# Side-chain swaps in a minibinder against a SpoIIAA-like protein

The starting design is a 63-residue minibinder that lays two helices and their connecting loop against a SpoIIAA-like protein from Desulfocapsaceae.

Target sequence, possibly one domain of the protein: MGILFNSFKEQNYFLSKWSGKITDREMLDEYARFFSSEDWVPGMNELSDVAEVDMTDISPTGVLDLKVYTEKTYSEHNVDKMKTAIYCSDALPYGIATVYQSLAEDSPEDVRVFLDFDEAKEWLL

Starting design: GARERMLLEFIRDFVLDQLEAIKNGDPDAPEVPTGETKPTDETNKQVTDAFNHILRQVEALLA

Here is the predicted structure of the unmutated complex.
Amino acid sequence: MGILFNSFKEQNYFLSKWSGKITDREMLDEYARFFSSEDWVPGMNELSDVAEVDMTDISPTGVLDLKVYTEKTYSEHNVDKMKTAIYCSDALPYGIATVYQSLAEDSPEDVRVFLDFDEAKEWLL
Amino acid sequence: GARERMLLEFIRDFVLDQLEAIKNGDPDAPEVPTGETKPTDETNKQVTDAFNHILRQVEALLA
């Protein structure tokens, strides 16, 4: 289990679909792998689908580390504004997503949390 | 370090604010992800349990 990334370059976004029980290490490794790949183009928006994931092993430190990593990555590639839509269907991923959103309030990443996939995609596009 | 501790305290304070908003029935309180337009006692409990889970983790890190 992990995070499956799908890049839609013509629509300027990528989908991250989380599944199974995920740890801080796996989360950070999966994002680092994607951002180092040719599938990522700086400035892409993100649609994060966390509807089917077990986040009980994600810690506040992991959330902080992900935010720090993404901010560094965006800065290094001159990304000054992008959107991240987070689609949730369970309370714990929702709570964690709102924590991530709160950490992003002063950053280039405009984070919004959604309870409906189509609403998330519509806002993102 | 000191910056990490400040960010953890920010998370703790954010989570406490969300728990308070749910308790008081604030219009800005977090919603349960069920597609419902109005929270119920059960949906509020699920979100409260999620934030308490996060709170316990962050308090352990700050201890």

On the binder's first helix, Leu7, Leu8, Phe10, Ile11 and Phe14 cover target residues Leu64, Thr98, Val99, Ser102 and Leu103. The loop passes over the target's Tyr94, and the second helix runs from the target's Ala91 and Leu92 across Gly95 to Pro60.

Every structure and outcome here reflects a prediction of the interface, not a laboratory measurement. Each candidate is made from, and compared with, the best design so far, called the template.

## Tyrosine in place of Val58

With tyrosine in place of Val58 on the second helix, the candidate is expected to be a much weaker binder. The valine rests against the target's Pro60, whereas the tyrosine version cannot be placed reliably on the target. A large aromatic ring probably overfills a space suited to a small branched side chain.

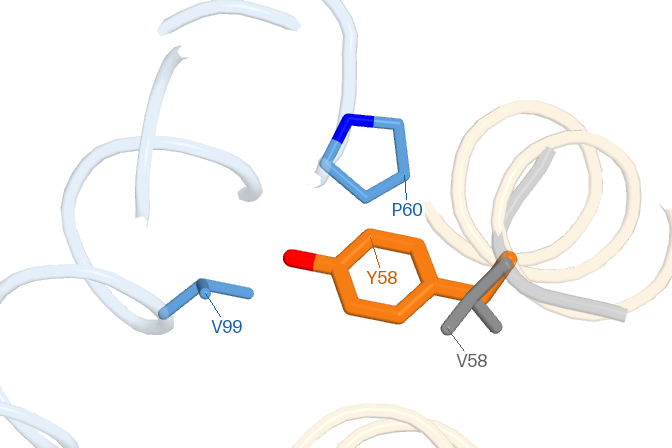
Tyrosine in place of Val58 near target Pro60 and Val99, with the old side chain gray, the new one orange and target residues blue. In every panel, a dashed line is a polar contact in that particular model; a bond that most other predictions lack is treated as absent in the text.

## Lysine in place of His53, leucine in place of Ile54

Putting lysine in place of His53 and leucine in place of Ile54 is predicted to be strongly deleterious. Both original residues touch the target's Leu92, and the isoleucine also reaches its Gly95, Ile96 and Val99. After the swaps, no dependable binding arrangement emerges. Either the added charge or the altered branching could disturb this nonpolar patch.

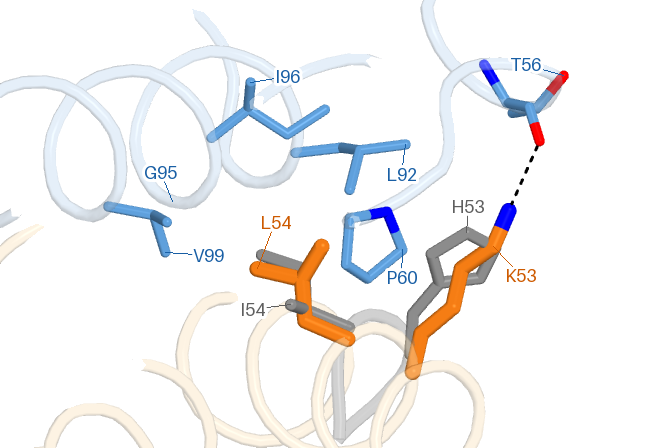
Lysine in place of His53 and leucine in place of Ile54, with target Leu92, Gly95, Ile96 and Val99.

## Leucine in place of Glu42

In the loop, leucine in place of Glu42 is predicted to be beneficial. The glutamate has no lasting partner, while leucine settles against target Asp90, Ala91, Tyr94 and Leu115. Nearby, the binder's Val47 gains contact with target Tyr94 as binder Pro30 loses it, and binder Pro33 leaves target Ser89 and Asp90.

Leucine plausibly buries nonpolar surface where a glutamate would be unwelcome beside the target's aspartate. This candidate becomes the template.

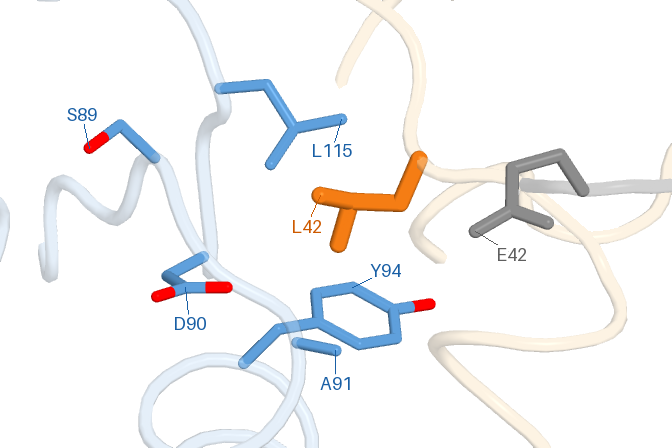
Leucine in place of Glu42 beside target Asp90, Ala91, Tyr94 and Leu115, with the old binder laid onto the new pose.

## Threonine in place of Phe10

Threonine in place of Phe10 gives a candidate expected to be a far weaker binder. From the first helix, the phenylalanine covers target Ser102 and Leu103. Threonine keeps no regular contact, and the binder's Ile54 also loses target Val99. The shorter side chain seems unable to span the gap that the ring fills.

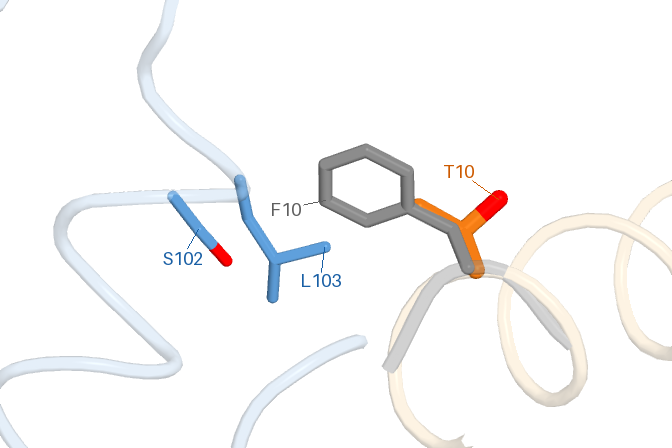
Threonine in place of Phe10, opposite target Ser102 and Leu103.

## Tyrosine in place of Leu42

Tyrosine in place of the loop's Leu42 is predicted to be highly deleterious. It retains leucine's partners on the target, Asp90, Ala91, Tyr94 and Leu115, and adds Ser89, so the contacts do not explain the loss. Touching more of the target need not mean fitting it better, and leucine stays.

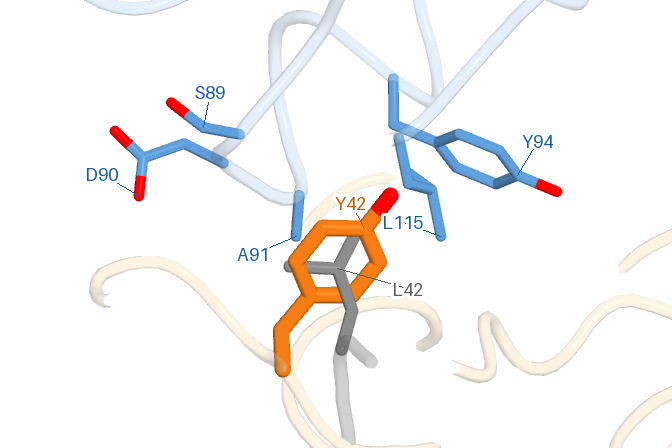
Tyrosine in place of Leu42 among target Ser89, Asp90, Ala91, Tyr94 and Leu115.

## Glutamine in place of Ile54, tryptophan in place of Gln57

The candidate carrying glutamine in place of Ile54 and tryptophan in place of Gln57 is expected to be a much weaker binder. In the template, Ile54 sits on the nonpolar patch around target Ile96, while Gln57 hydrogen-bonds to the backbone of target Ile58 and touches target Pro60. With both changed, the binder's position becomes uncertain. Burying a polar amide could be costly, as could trading a hydrogen-bonding side chain for a bulky ring.

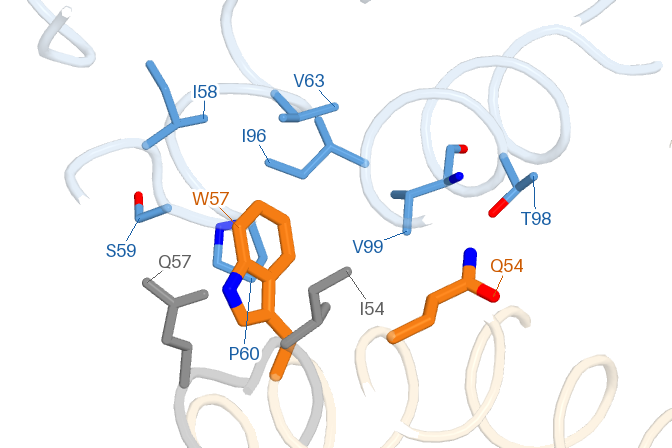
Glutamine in place of Ile54 and tryptophan in place of Gln57, near target Ile58, Pro60, Ile96 and Val99.

## Glutamate in place of Leu61

Near the end of the second helix, glutamate in place of Leu61 yields what is expected to be a stronger binder. Leucine simply leans on target Pro60. Glutamate hydrogen-bonds to target Ser59 and Thr61, including the threonine's backbone. Meanwhile the binder's Leu8 shifts from target Leu64 to Pro60, and its Ile11 also loses target Leu64.

A carboxylate suits the hydroxyls and exposed backbone amides at the start of a helix, which may account for the gain here. The swap is carried forward.

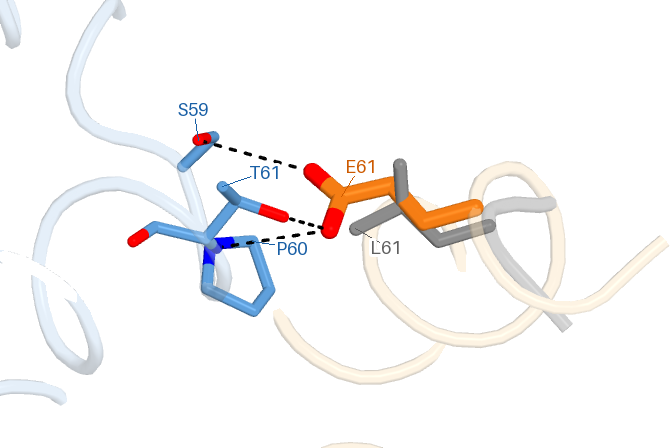
Glutamate in place of the binder's Leu61, beside target Ser59, Pro60 and Thr61.

## Isoleucine in place of Gln46, tyrosine in place of Ala50

Together, isoleucine in place of Gln46 and tyrosine in place of Ala50 are predicted to be severely deleterious. On the second helix, Gln46 only grazes target Ala91, and Ala50 fits against target Ala91 and Leu92. The candidate has no trustworthy modelled placement. Crowding by tyrosine where only a methyl group sat is plausible, though the isoleucine may also contribute.

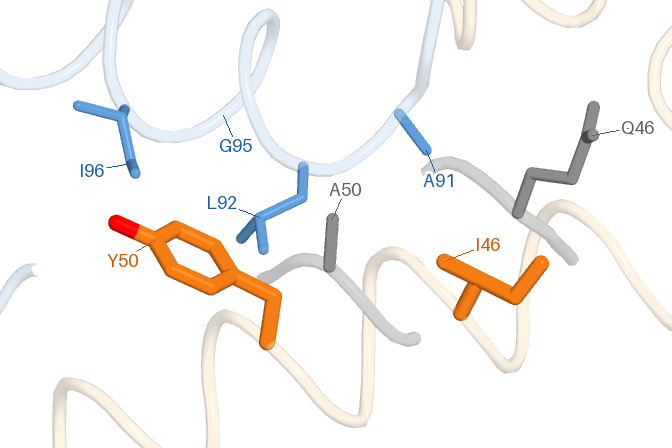
Isoleucine in place of Gln46 and tyrosine in place of Ala50, with target Ala91, Leu92, Gly95 and Ile96.

## Histidine in place of Phe14, leucine in place of Glu31

Histidine in place of Phe14, combined with leucine in place of Glu31, is predicted to be beneficial. On the first helix, histidine preserves the phenylalanine's contacts with target Thr98, Val99 and Ser102, and adds hydrogen bonds to that threonine's side chain and backbone. In the loop, Glu31 has no persistent contact in the template, whereas leucine meets target Tyr94. The binder's Thr40 also reaches target Leu115.

A polar ring beside a hydroxyl and extra nonpolar cover for the tyrosine could each help, and their effects cannot be separated. Both swaps enter the template.

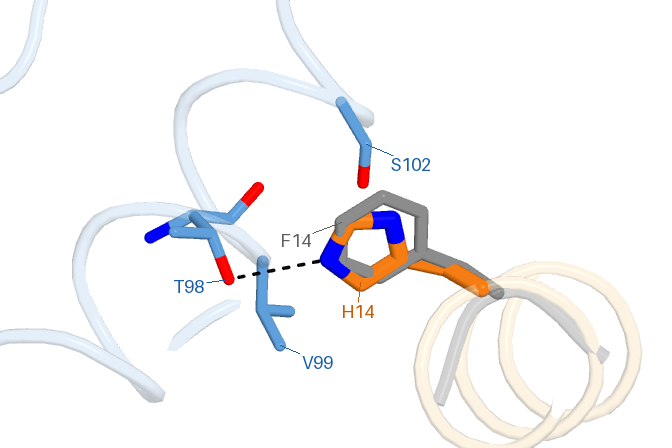
Histidine in place of Phe14, facing target Thr98, Val99 and Ser102.

## Phenylalanine in place of Leu8

With phenylalanine in place of Leu8 on the first helix, the design is expected to be a far weaker binder. Leucine touches target Pro60, but the ring lies against target Thr61 and Leu64 instead. The binder's Ile11 loses target Pro60, its Glu61 loses the backbone hydrogen bond to target Thr61, and its His14 trades a hydrogen bond to target Thr98 for one to Ser102.

In the loop, binder Lys38 gains a salt bridge with target Asp116, while binder Glu36 approaches the like-charged target Glu119. Such scattered changes suggest that the ring shifts the seating of the whole binder.

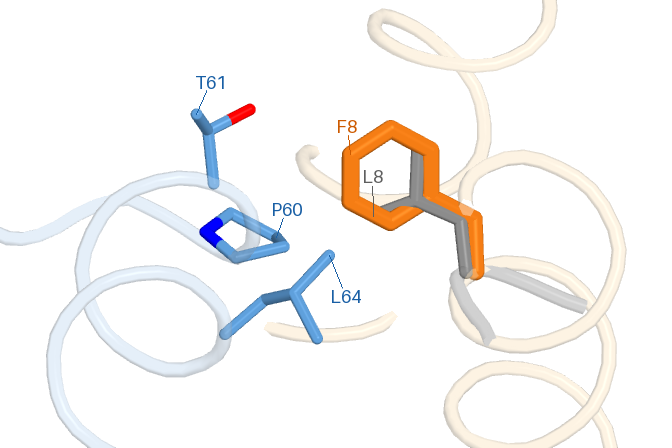
Phenylalanine in place of Leu8, near target Pro60, Thr61 and Leu64.

## Tyrosine in place of Gln18, proline in place of Thr34

A candidate with tyrosine in place of Gln18 and proline in place of Thr34 is expected to be a stronger binder. Neither original residue engages the target consistently. The new tyrosine reaches from the first helix to lie against target Tyr94 and hydrogen-bond with it, and the binder's Phe51 gains contact there too.

Proline makes no lasting contact, although it might stiffen the loop. Enclosing the target's tyrosine is a likely benefit, but neither swap is tested alone. Both are kept.

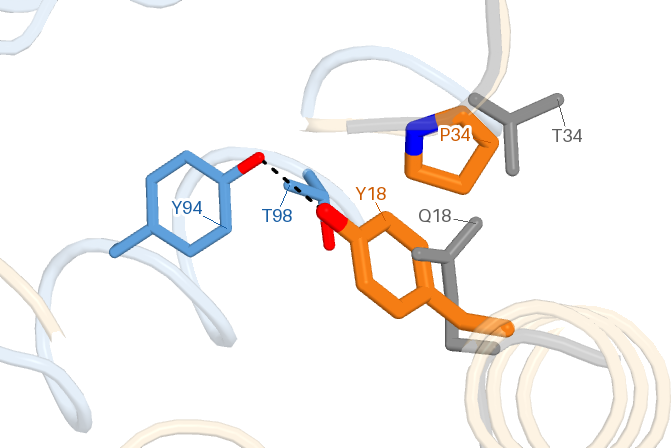
Tyrosine in place of Gln18 and proline in place of Thr34, with target Tyr94 and Thr98.

## Aspartate in place of Leu8, glutamate in place of Phe51

Introducing aspartate in place of Leu8 and glutamate in place of Phe51 is predicted to be strongly deleterious. The leucine covers target Pro60, and the phenylalanine lies over target Tyr94, Gly95 and Thr98. With an acid added to each helix, no convincing complex forms in the prediction. Charged groups are costly to remove from water, and these surfaces probably offer little in return.

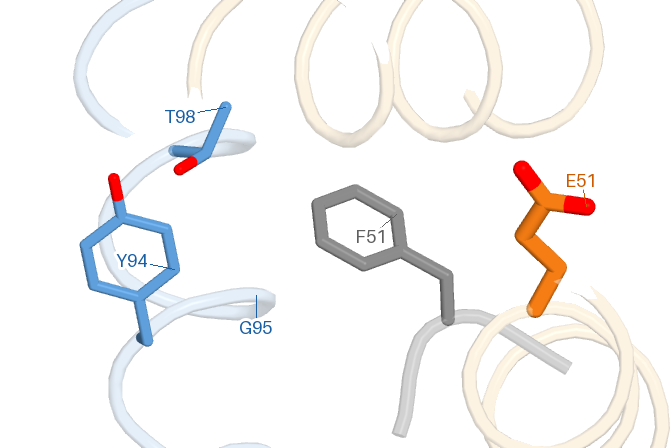
Glutamate in place of Phe51, by target Tyr94, Gly95 and Thr98.

## Tryptophan in place of Gln46

Tryptophan in place of Gln46 produces a candidate expected to be a much weaker binder. Although the glutamine merely brushes target Ala91, the swap leaves the binder's placement in doubt. That faint contact hardly explains the loss, but there may be no room for an indole at this edge.

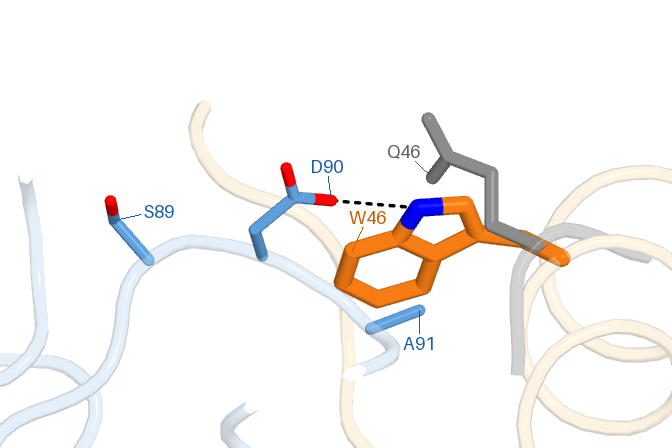
Tryptophan in place of Gln46, near target Ser89, Asp90 and Ala91.

## Arginine in place of Leu42

Back in the loop, arginine in place of Leu42 is predicted to be highly deleterious. Leucine's fit against target Asp90, Ala91, Tyr94 and Leu115 gives way to an unresolved binding mode. Arginine could in principle pair with the aspartate, but the site appears to prefer compact hydrocarbon, since leucine also fares better than glutamate and tyrosine.

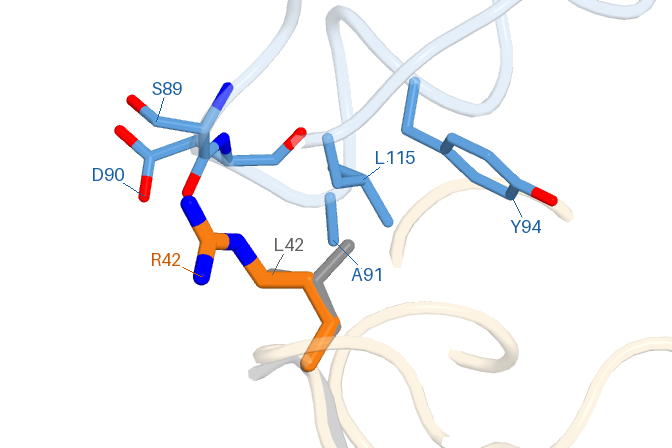
Arginine in place of Leu42 near target Asp90, Ala91, Tyr94 and Leu115, with the candidate laid onto the template's pose.

## Serine in place of Leu8, leucine in place of Ile11

With serine in place of Leu8 and leucine in place of Ile11, the candidate is expected to be a far weaker binder. Both original residues touch target Pro60. Serine finds no stable partner, and the new leucine keeps target Val99 and Leu103 but misses the proline. Uncovering that proline is a likely cause, to which either swap could contribute.

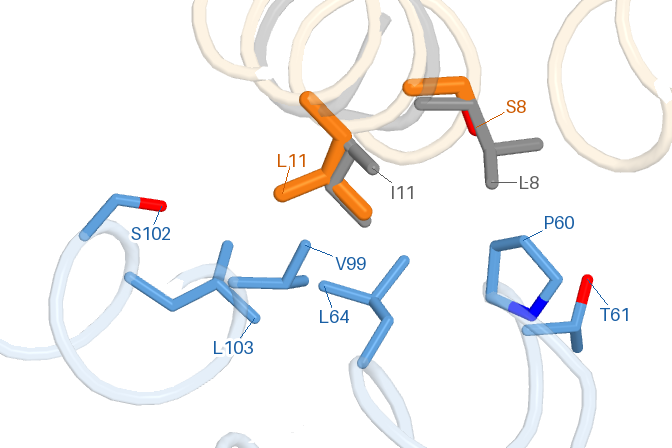
Serine in place of Leu8 and leucine in place of Ile11, with target Pro60, Leu64, Val99 and Leu103.

## Tryptophan in place of Phe10, alanine in place of Glu61

Pairing tryptophan in place of Phe10 with alanine in place of Glu61 is predicted to be neutral. Tryptophan stays on target Ser102 and adds hydrogen bonds to its side chain and backbone, but loses target Leu103. Alanine gives up the glutamate's contact with target Pro60 and hydrogen bonds to target Thr61, which it only skims. A gain may offset a loss, or both effects may be small. The template is unchanged.

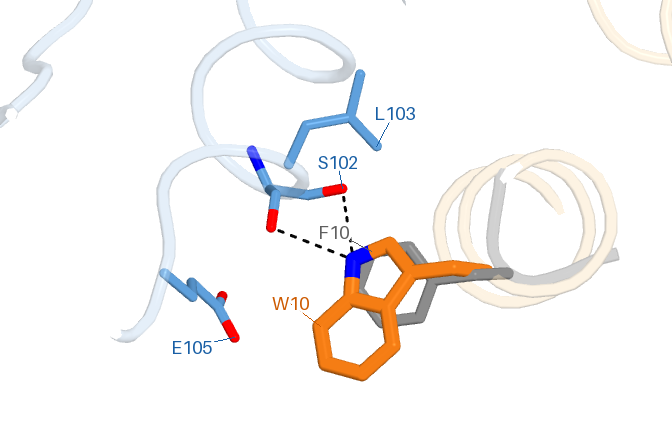
Tryptophan in place of Phe10, beside target Ser102, Leu103 and Glu105.

## Leucine in place of Phe51

On the second helix, leucine in place of Phe51 is predicted to be neutral. The ring spans target Tyr94, Gly95 and Thr98, while leucine scarcely reaches the glycine. The lost contacts seem dispensable, perhaps because other binder residues still cover the tyrosine and threonine. The template keeps phenylalanine.

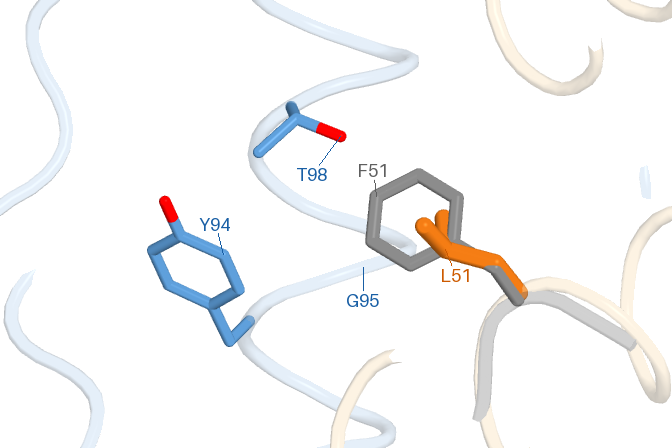
Leucine in place of Phe51, opposite target Tyr94, Gly95 and Thr98.

## The resulting design

The best design overall carries Leu42, Glu61, His14, Leu31, Tyr18 and Pro34. It is expected to be a much stronger binder than the starting design, and its interface is predicted with confidence.

Final sequence: GARERMLLEFIRDHVLDYLEAIKNGDPDAPLVPPGETKPTDLTNKQVTDAFNHILRQVEAELA

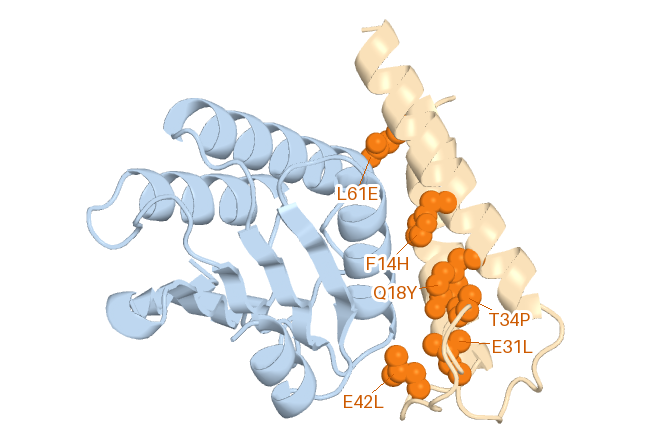
The whole final complex, with the target pale blue, the binder pale orange and side chains that differ from the start as orange spheres.

## What this target wants from a binder

The predictions favor surrounding the target's Tyr94. The clearest evidence is for leucine at binder position 42, joined there by binder Tyr18, Leu31, Val47 and Phe51. Tyr18 and Leu31 each arrive with another swap, so their individual worth is uncertain, and position 51 accepts leucine about as well as phenylalanine.

They also favor aliphatic side chains at binder positions 8, 11 and 58 around target Pro60, an aromatic ring at position 10 over target Ser102, and keeping binder Ala50 and Ile54 against target Leu92. Polar groups appear to suit places with a ready partner: binder Glu61 at target Thr61, binder Gln57 at the backbone of target Ile58 and, tentatively, binder His14 at target Thr98.

Swaps predicted to be worth avoiding include large rings at binder positions 8, 42, 46 and 58, charge at 42, and threonine at 10. Paired swaps also caution against bulk at 50 and 57 and against polar side chains at 8, 51 and 54.